A helical minibinder against a bacterial pilus assembly protein

The surface that the binder covers on this bacterial pilus assembly protein is formed mainly by helices and their adjoining loops, with nonpolar side chains set among charged ones. The binder has 68 residues and meets the target through its second helix. All structures and outcomes here are computed, and none has been tested by experiment.

Target sequence: MVLEIFQRILNTWKILAKIAFLDTGPLVSFIDKREYHHTWIKSVFSEIDASLKTNTAVITEAFFLLKRSNRGEEGLMKMINSGFLEIQDPFSSNQRFVLDVMNKYNDVPCAFADANLLAMFENDKNSVIISTDSDFLIYRDSQGKKLNLISPYLK

Starting binder: VSLEELFEELEALLDEFFRILRRLYRRRVNNGDDDDVDDVEDDILILKLIHIARKIIRAIIRIKKASQ

Computed backbone of the complex, before any changes:
């Protein structure tokens, strides 16, 4: 029984991604335990051995979505203040790429926060994106390759 | 990286692990039960403990390898 816990820790060590980029859906699902994917994202965070990063646009979306929760905004503030999640602004140095991605996928669509995550992935191809949005199965990198995803819609 | 630097890293990781563990213990004692106040903070502390534990194990493996 104790060895099973240690084996789980060691098995997740074999996950090769060093950085995970967090989408709005998983972030909101972690904060609000009423979310359908709450248990899923907690399991993902416990099993991955990667630095968690996101962008300011994701944070903005998360604050908007958590307004309906009596403690959702408070929980997000605690998450941000904890240092567990690094927040970046890829747009300031990747504006053309982000806007080009949004135009390329205007029919899907690709939201500004999602396009910023794609810019972050483009700059670090050994990373993984964590999302609950099936649209990430459609998006491709600049070389036309599938994204490295952790998703409830993948095995 | 020197063996001495690896041991200093391990000591820092152990100090942080017990600091977080003590904080989690104090929060549970002060709250008494599962009243759900600050569940997000407890979840974050538990995740930090898991992640630090992995770093500790990795540091120990590096020390063992460096001492061979």
């Amino acid at each position: 029984m104790v060895l099973e816990i240690f084996q789980r820790i060691l098995n997740t060590w074999k996950i090769l991604a060093k950085i995970a980029f967090l989408d709005t859906g998983p972030l909101v699902s972690f904060i609000d335990k009423r979310e359908y994917h709450h248990t899923w994202i907690k399991s993902v965070f416990s099993e991955i051995d990667a630095s968690l990063k996101t962008n300011t646009a994701v944070i903005t979306e998360a604050f908007f979505l958590l307004k309906r929760s009596n403690r959702g905004e408070e929980g997000l503030m605690k998450m941000i203040n904890s240092g567990f999640l690094e927040i970046q602004d890829p747009f300031s140095s990747n504006q053309r790429f982000v806007l080009d991605v949004m135009n390329k996928y205007n029919d899907v669509p690709c939201a500004f926060a999602d396009a910023n995550l794609l810019a972050m992935f483009e700059n670090d191809k050994n990373s993984v994106i964590i999302s609950t949005d099936s649209d990430f199965l459609i998006y491709r990198d600049s070389q036309g390759k599938k994204l490295n995803l952790i998703s409830p819609y993948l095995k | 990286v020197s063996l001495e630097e690896l041991f200093e890293e391990l000591e820092a990781l152990l100090d942080e692990f017990f600091r977080i563990l003590r904080r989690l213990y104090r929060r549970r004692v002060n709250n008494g039960d599962d009243d759900d106040v600050d569940d997000v903070e407890d979840d974050i502390l538990i995740l930090k403990l898991i992640h630090i534990a992995r770093k500790i194990i990795r540091a120990i493996i590096r020390i063992k390898k460096a001492s061979q």

Each round edits the best design so far, called the template, and is compared with it. Edited positions always belong to the binder.

Round 1. D36P, L47K and R54Y together probably give a much worse binder. No reliable pose emerges, so only the old contacts offer clues. Binder D36 hydrogen-bonds to the backbone of target R71, L47 rests against target F30, F45, S46 and F84, and R54 hydrogen-bonds to target T12 and the backbone of S46 and I48. Lysine would bring a charge into an aromatic patch, and tyrosine cannot match arginine's spread of hydrogen bonds, but neither effect is isolated.

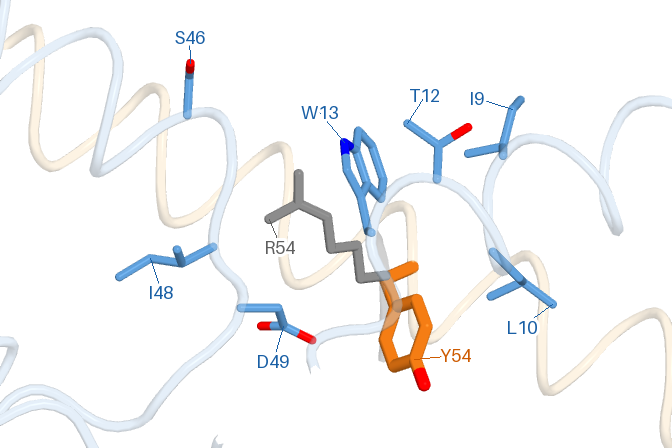
R54Y beside target I9, T12, S46, I48 and D49, with the old side chain gray, the new one orange and target residues blue. Each close-up shows one of several predicted models, with close polar atoms joined by dashes; the description keeps to bonds found in a majority of the models.

Round 2. The takeaway for I57V is that predicted binding holds steady. The isoleucine, on the second helix, only grazes target I9 and L10, and valine makes no lasting contact. There seems to be little to lose here, and the template is unchanged.

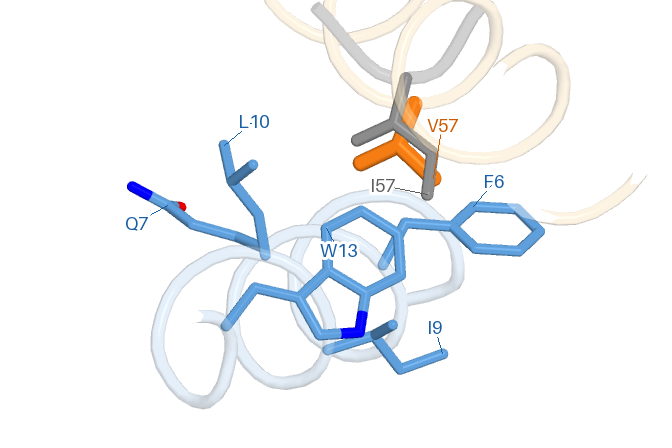
I57V with target F6, Q7, I9, L10 and W13.

Round 3. If K48R, H51N and R54A are introduced, binding is expected to weaken. Binder R48 keeps the lysine's hydrogen bond to the backbone of target S82 and still lies against F84. N51 gives up the histidine's contact with target F84 and its bond to the F45 backbone, while A54 loses the arginine's whole network. The shorter side chains are the likelier cause, and the edits are dropped.

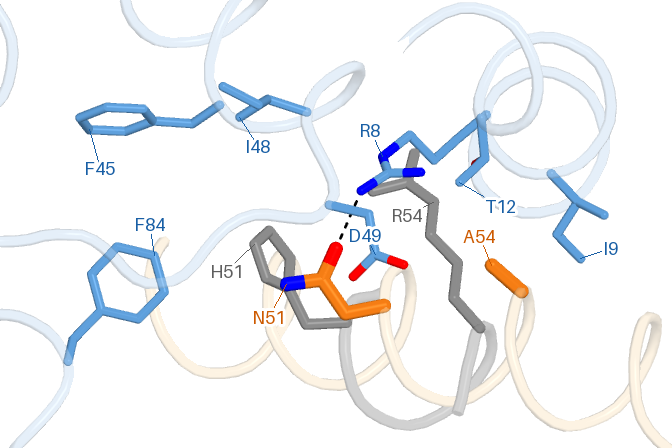
R54A and H51N with target I9, T12, F45, I48, D49 and F84.

Round 4. With K65R, predicted affinity shows no real departure from the template. Near the end of the second helix, neither lysine nor arginine engages the target consistently, and the exchange preserves the charge. K65 stays.

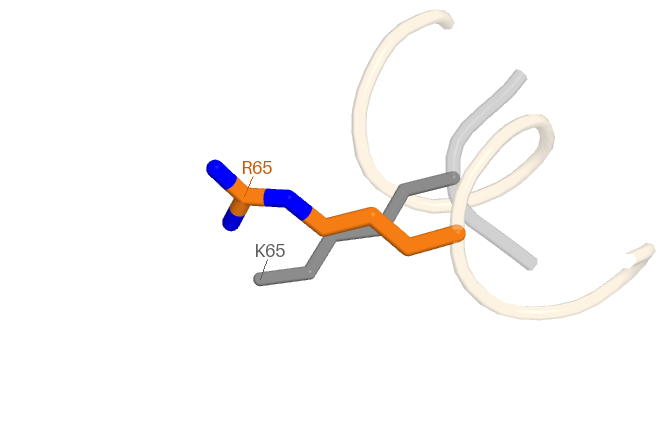
K65R, with no target residue near enough to be drawn.

Round 5. In silico, V37E, K48V and R54K should lower affinity, and the binder's placement becomes uncertain. In the template, V37 merely brushes target R71, whereas K48 lies along target S82 and F84 and bonds to the S82 backbone. Valine's side chain cannot make that bond. Lysine at 54 keeps the charge but lacks arginine's broad hydrogen-bonding group, so both edits may contribute.

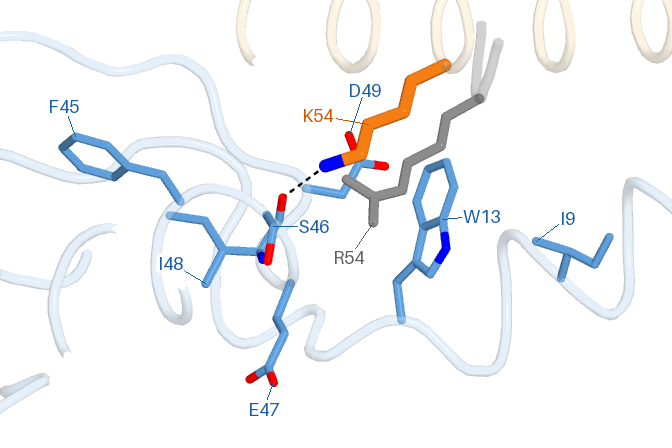
R54K with target I9, F45, S46, I48 and D49.

Round 6. According to the prediction, D39E, L47H and R54E make the binder far worse at holding the target. The model finds no dependable arrangement. Glutamate could in principle keep the salt bridge from binder D39 to target K33. Histidine, however, makes position 47 more polar, and E54 would put a negative charge near target D49 and the backbone carbonyls that arginine serves.

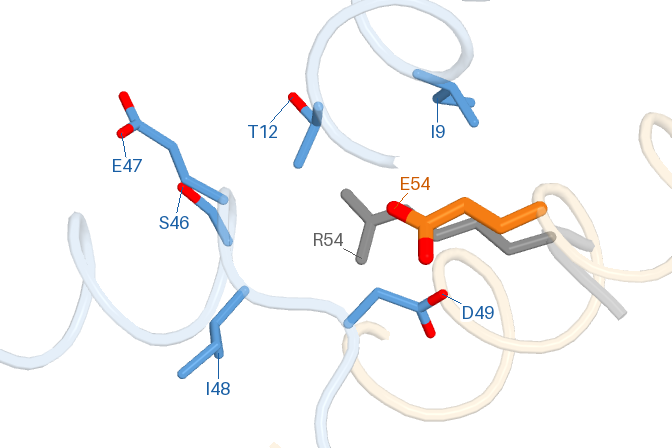
R54E with target I9, T12, S46, I48 and D49.

Round 7. L47A with I57L probably yields a worse binder. Alanine still touches target F84 but no longer reaches F30, F45 or S46, and L57 loses the faint contacts of I57. Elsewhere, binder I50 and A53 meet target S46 and I9, while binder I44 and K48 stop pressing against target S82. The underfilled aromatic patch is the most plausible cost, and the template stands.

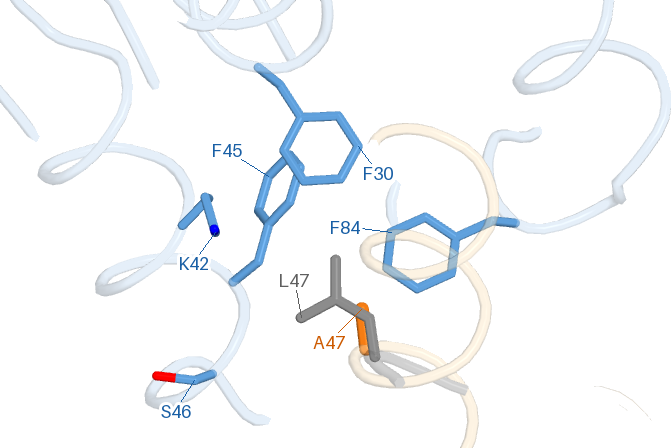
L47A with target F30, K42, F45, S46 and F84.

Round 8. For E41Y and K48I, the takeaway is that predicted binding deteriorates. No trustworthy pose is available. Binder E41 only skims target K78, and tyrosine adds considerable bulk there. Isoleucine, like valine earlier, cannot supply the side-chain hydrogen bond from position 48 to target S82. Either edit could be responsible.

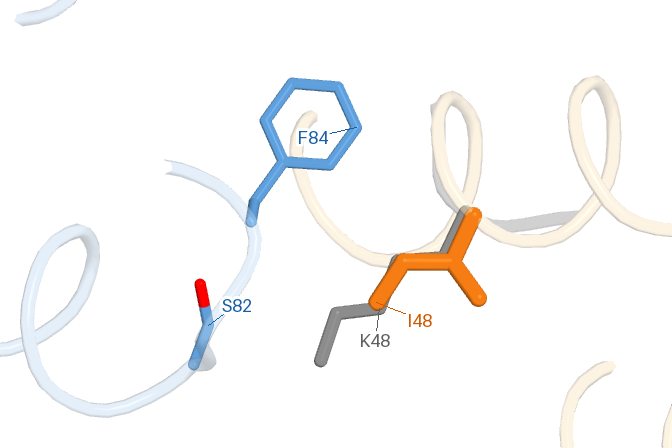
K48I with target S82 and F84.

Round 9. If I60Y is introduced, binding is expected to stay about the same. Neither side chain holds a contact from this late turn of the second helix. Binder I50 comes to rest against target S46 without evident benefit, and I60 is retained.

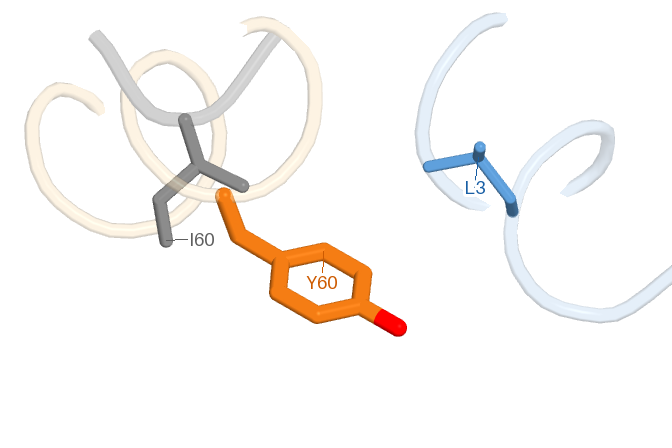
I60Y with target L3.

Round 10. With D34K, L47A and H51K, predicted affinity declines from the template. The complex is too uncertain to show new contacts. D34 lies in the binder's loop, with no regular partner on the target. The other edits remove the leucine from the aromatic patch and the histidine ring from target F84, which makes them the stronger suspects.

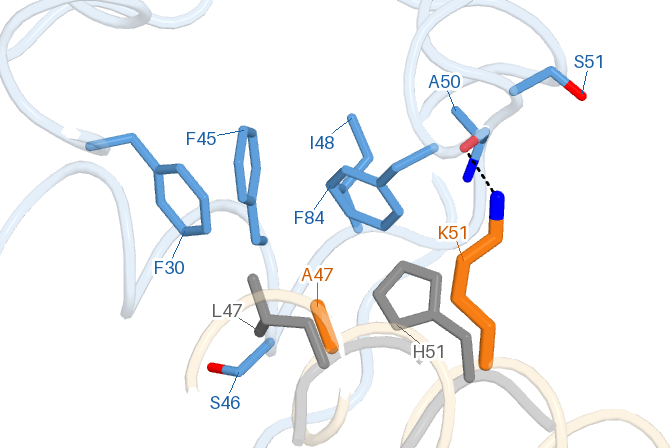
L47A and H51K with target F30, F45, S46, I48, A50 and F84.

Round 11. In silico, I44A should lower affinity sharply. Binder I44 nestles against target F30, M79 and S82, and with alanine the binder has no convincing pose. Because this edit stands alone, it is direct evidence that the model depends on the isoleucine, presumably to fill a nonpolar hollow that a methyl group cannot.

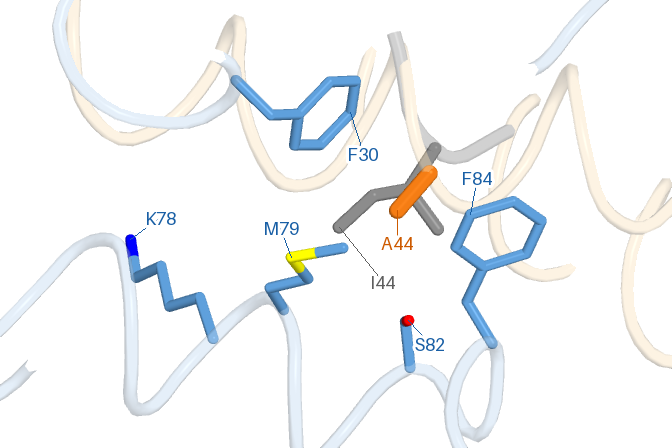
I44A with target F30, K78, M79, S82 and F84.

Round 12. According to the prediction, D39R makes the binder better at holding the target. The aspartate's salt bridge to target K33 disappears. Arginine instead lies along K33 and hydrogen-bonds to the backbone of target I31. Binder D35 also gains a salt bridge to target R71, while binder K48 and R54 lose some packing with target S82 and D49. Arginine's reach to the backbone may outweigh the lost charge pair. This design becomes the template.

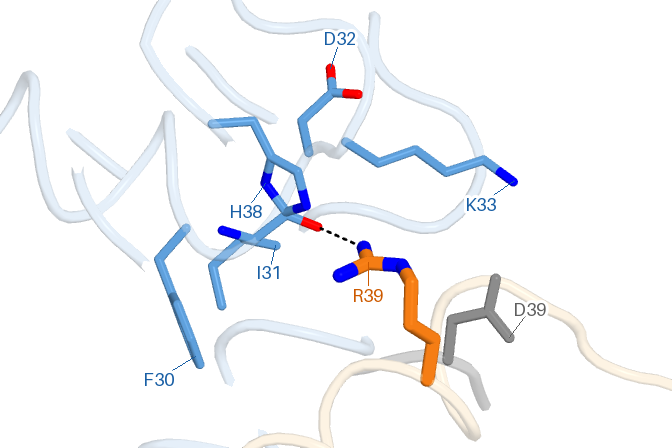
D39R with target F30, I31, D32, K33 and H38.

Round 13. E41V with I57V probably makes a better binder. In the new template, E41 both touches target K78 and forms a salt bridge with it. Valine keeps only the nonpolar contact, and position 57 has no persistent partner before or after. Since I57V was neutral on the earlier template, E41V is the likelier source, perhaps because an exposed salt bridge is worth little once the loss of surrounding water is paid for. Both edits are carried forward.

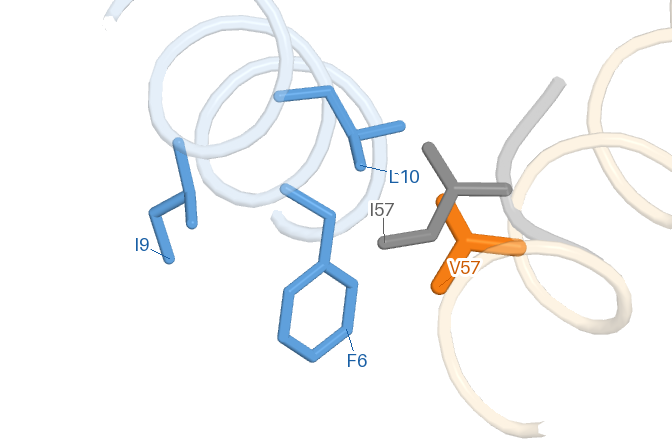
I57V with target F6, I9 and L10.

Round 14. The takeaway for F17Y, D42A and H51R is that predicted binding improves. Binder positions 17, on the first helix, and 42, on the second, stay clear of the target. H51 has only glancing contacts in this template, whereas R51 lies against target F84 and hydrogen-bonds to the backbone of A50. Binder K48 regains its packing with target S82 and I50 meets S46, although R39 now sits near the like charge of target K42. R51 offers the most direct explanation, but is not tested alone. All three edits enter the template.

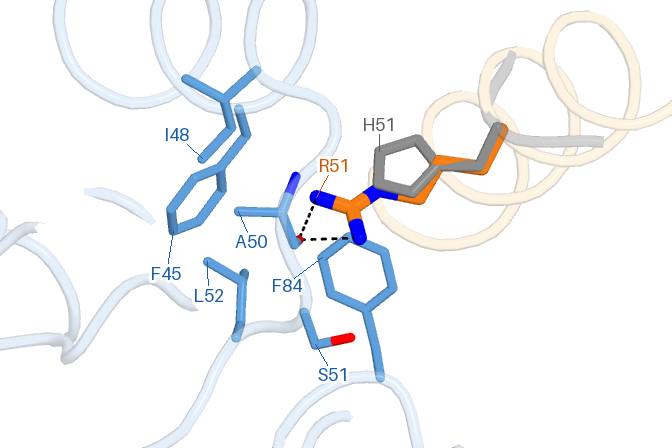
H51R with target F45, I48, A50, S51, L52 and F84.

Round 15. If N31G is introduced, binding is expected to weaken. This position on the binder's first helix has no stable target contact in either form. Nearby, however, binder D36 loses its salt bridge to target K33 and its hydrogen bond to N70. Binder I44 gains contact with target S82 and R39 moves away from target K42, apparently without compensating. Glycine may loosen the turn leading into the second helix, and N31 is kept.

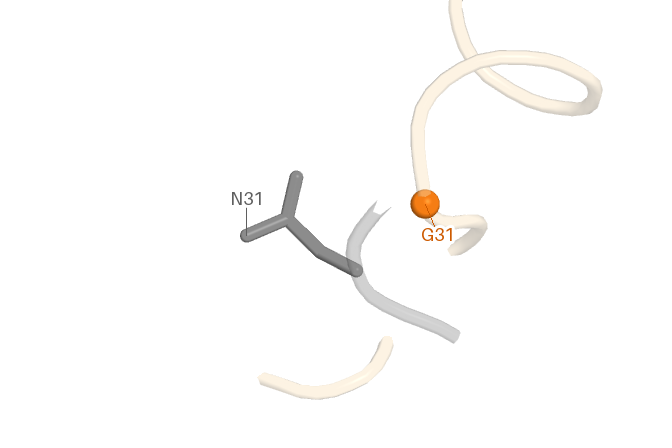
N31G, with the old binder laid onto the new pose and no target residue near enough to be drawn.

Round 16. With K48Q, I61V and K64L, predicted affinity falls far below the template. The end of the second helix actually touches more of the target: V61 adds target Q7 and L10 to L3 and F6, L64 adds V2 and F6 to L3, and K65 reaches L3. Q48, however, loses the backbone bond to target S82 and only grazes S82 and F84. That loss may outweigh the extra peripheral contact, though the edits are not separated.

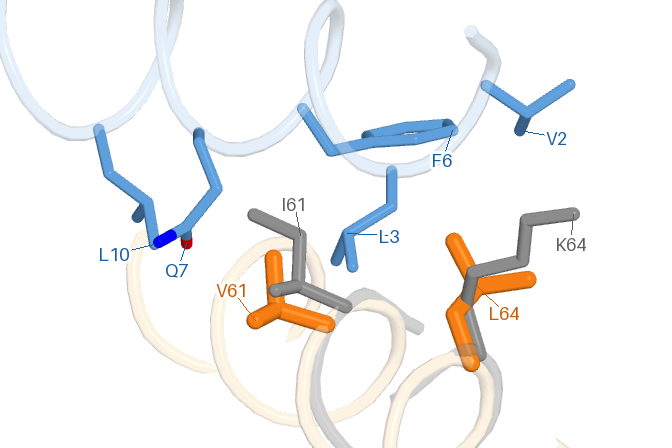
I61V and K64L with target V2, L3, F6, Q7 and L10.

The best design is the template from round 14, carrying F17Y, D39R, E41V, D42A, H51R and I57V. It is predicted to bind far better than the starting design, with a confidently modelled interface.

Final binder: VSLEELFEELEALLDEYFRILRRLYRRRVNNGDDDDVDRVVADILILKLIRIARKIVRAIIRIKKASQ

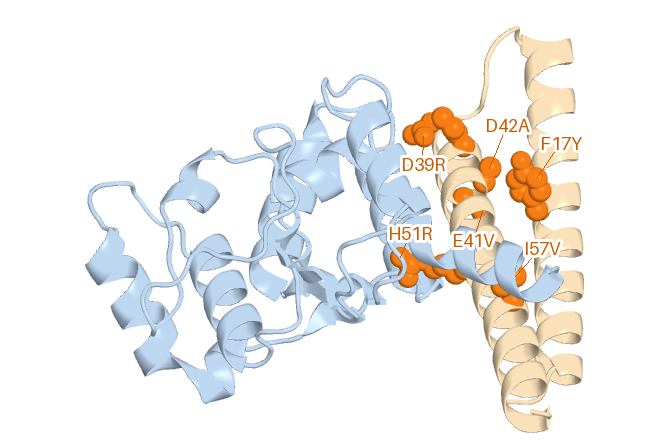
The whole final complex, with the target pale blue, the binder pale orange and the side chains that differ from the start as orange spheres.

The predictions favor a helix with substantial nonpolar side chains at binder positions 44 and 47, covering target F30, F45, M79 and F84, flanked by valines at 40 and 41. Around this core they favor long basic side chains that reach the target's backbone: R39 to I31, K48 to S82, R51 to A50, and R54 to S46 and I48. In the final model, binder D35, D36, D43 and R58 add salt bridges to target R71, K33 and R34, K42, and D49, respectively.

The predictions disfavor alanine at binder position 44 and glycine at 31, each tested alone. Every design that replaces L47, K48 or R54 also fares worse, although always with other edits present, so small or polar residues at 47 and the loss of hydrogen-bond donors at 48 or 54 are best avoided. Positions 57, 60 and 65 tolerate the single edits tried, and extra contact at that end of the helix appears to be no substitute for the central interactions.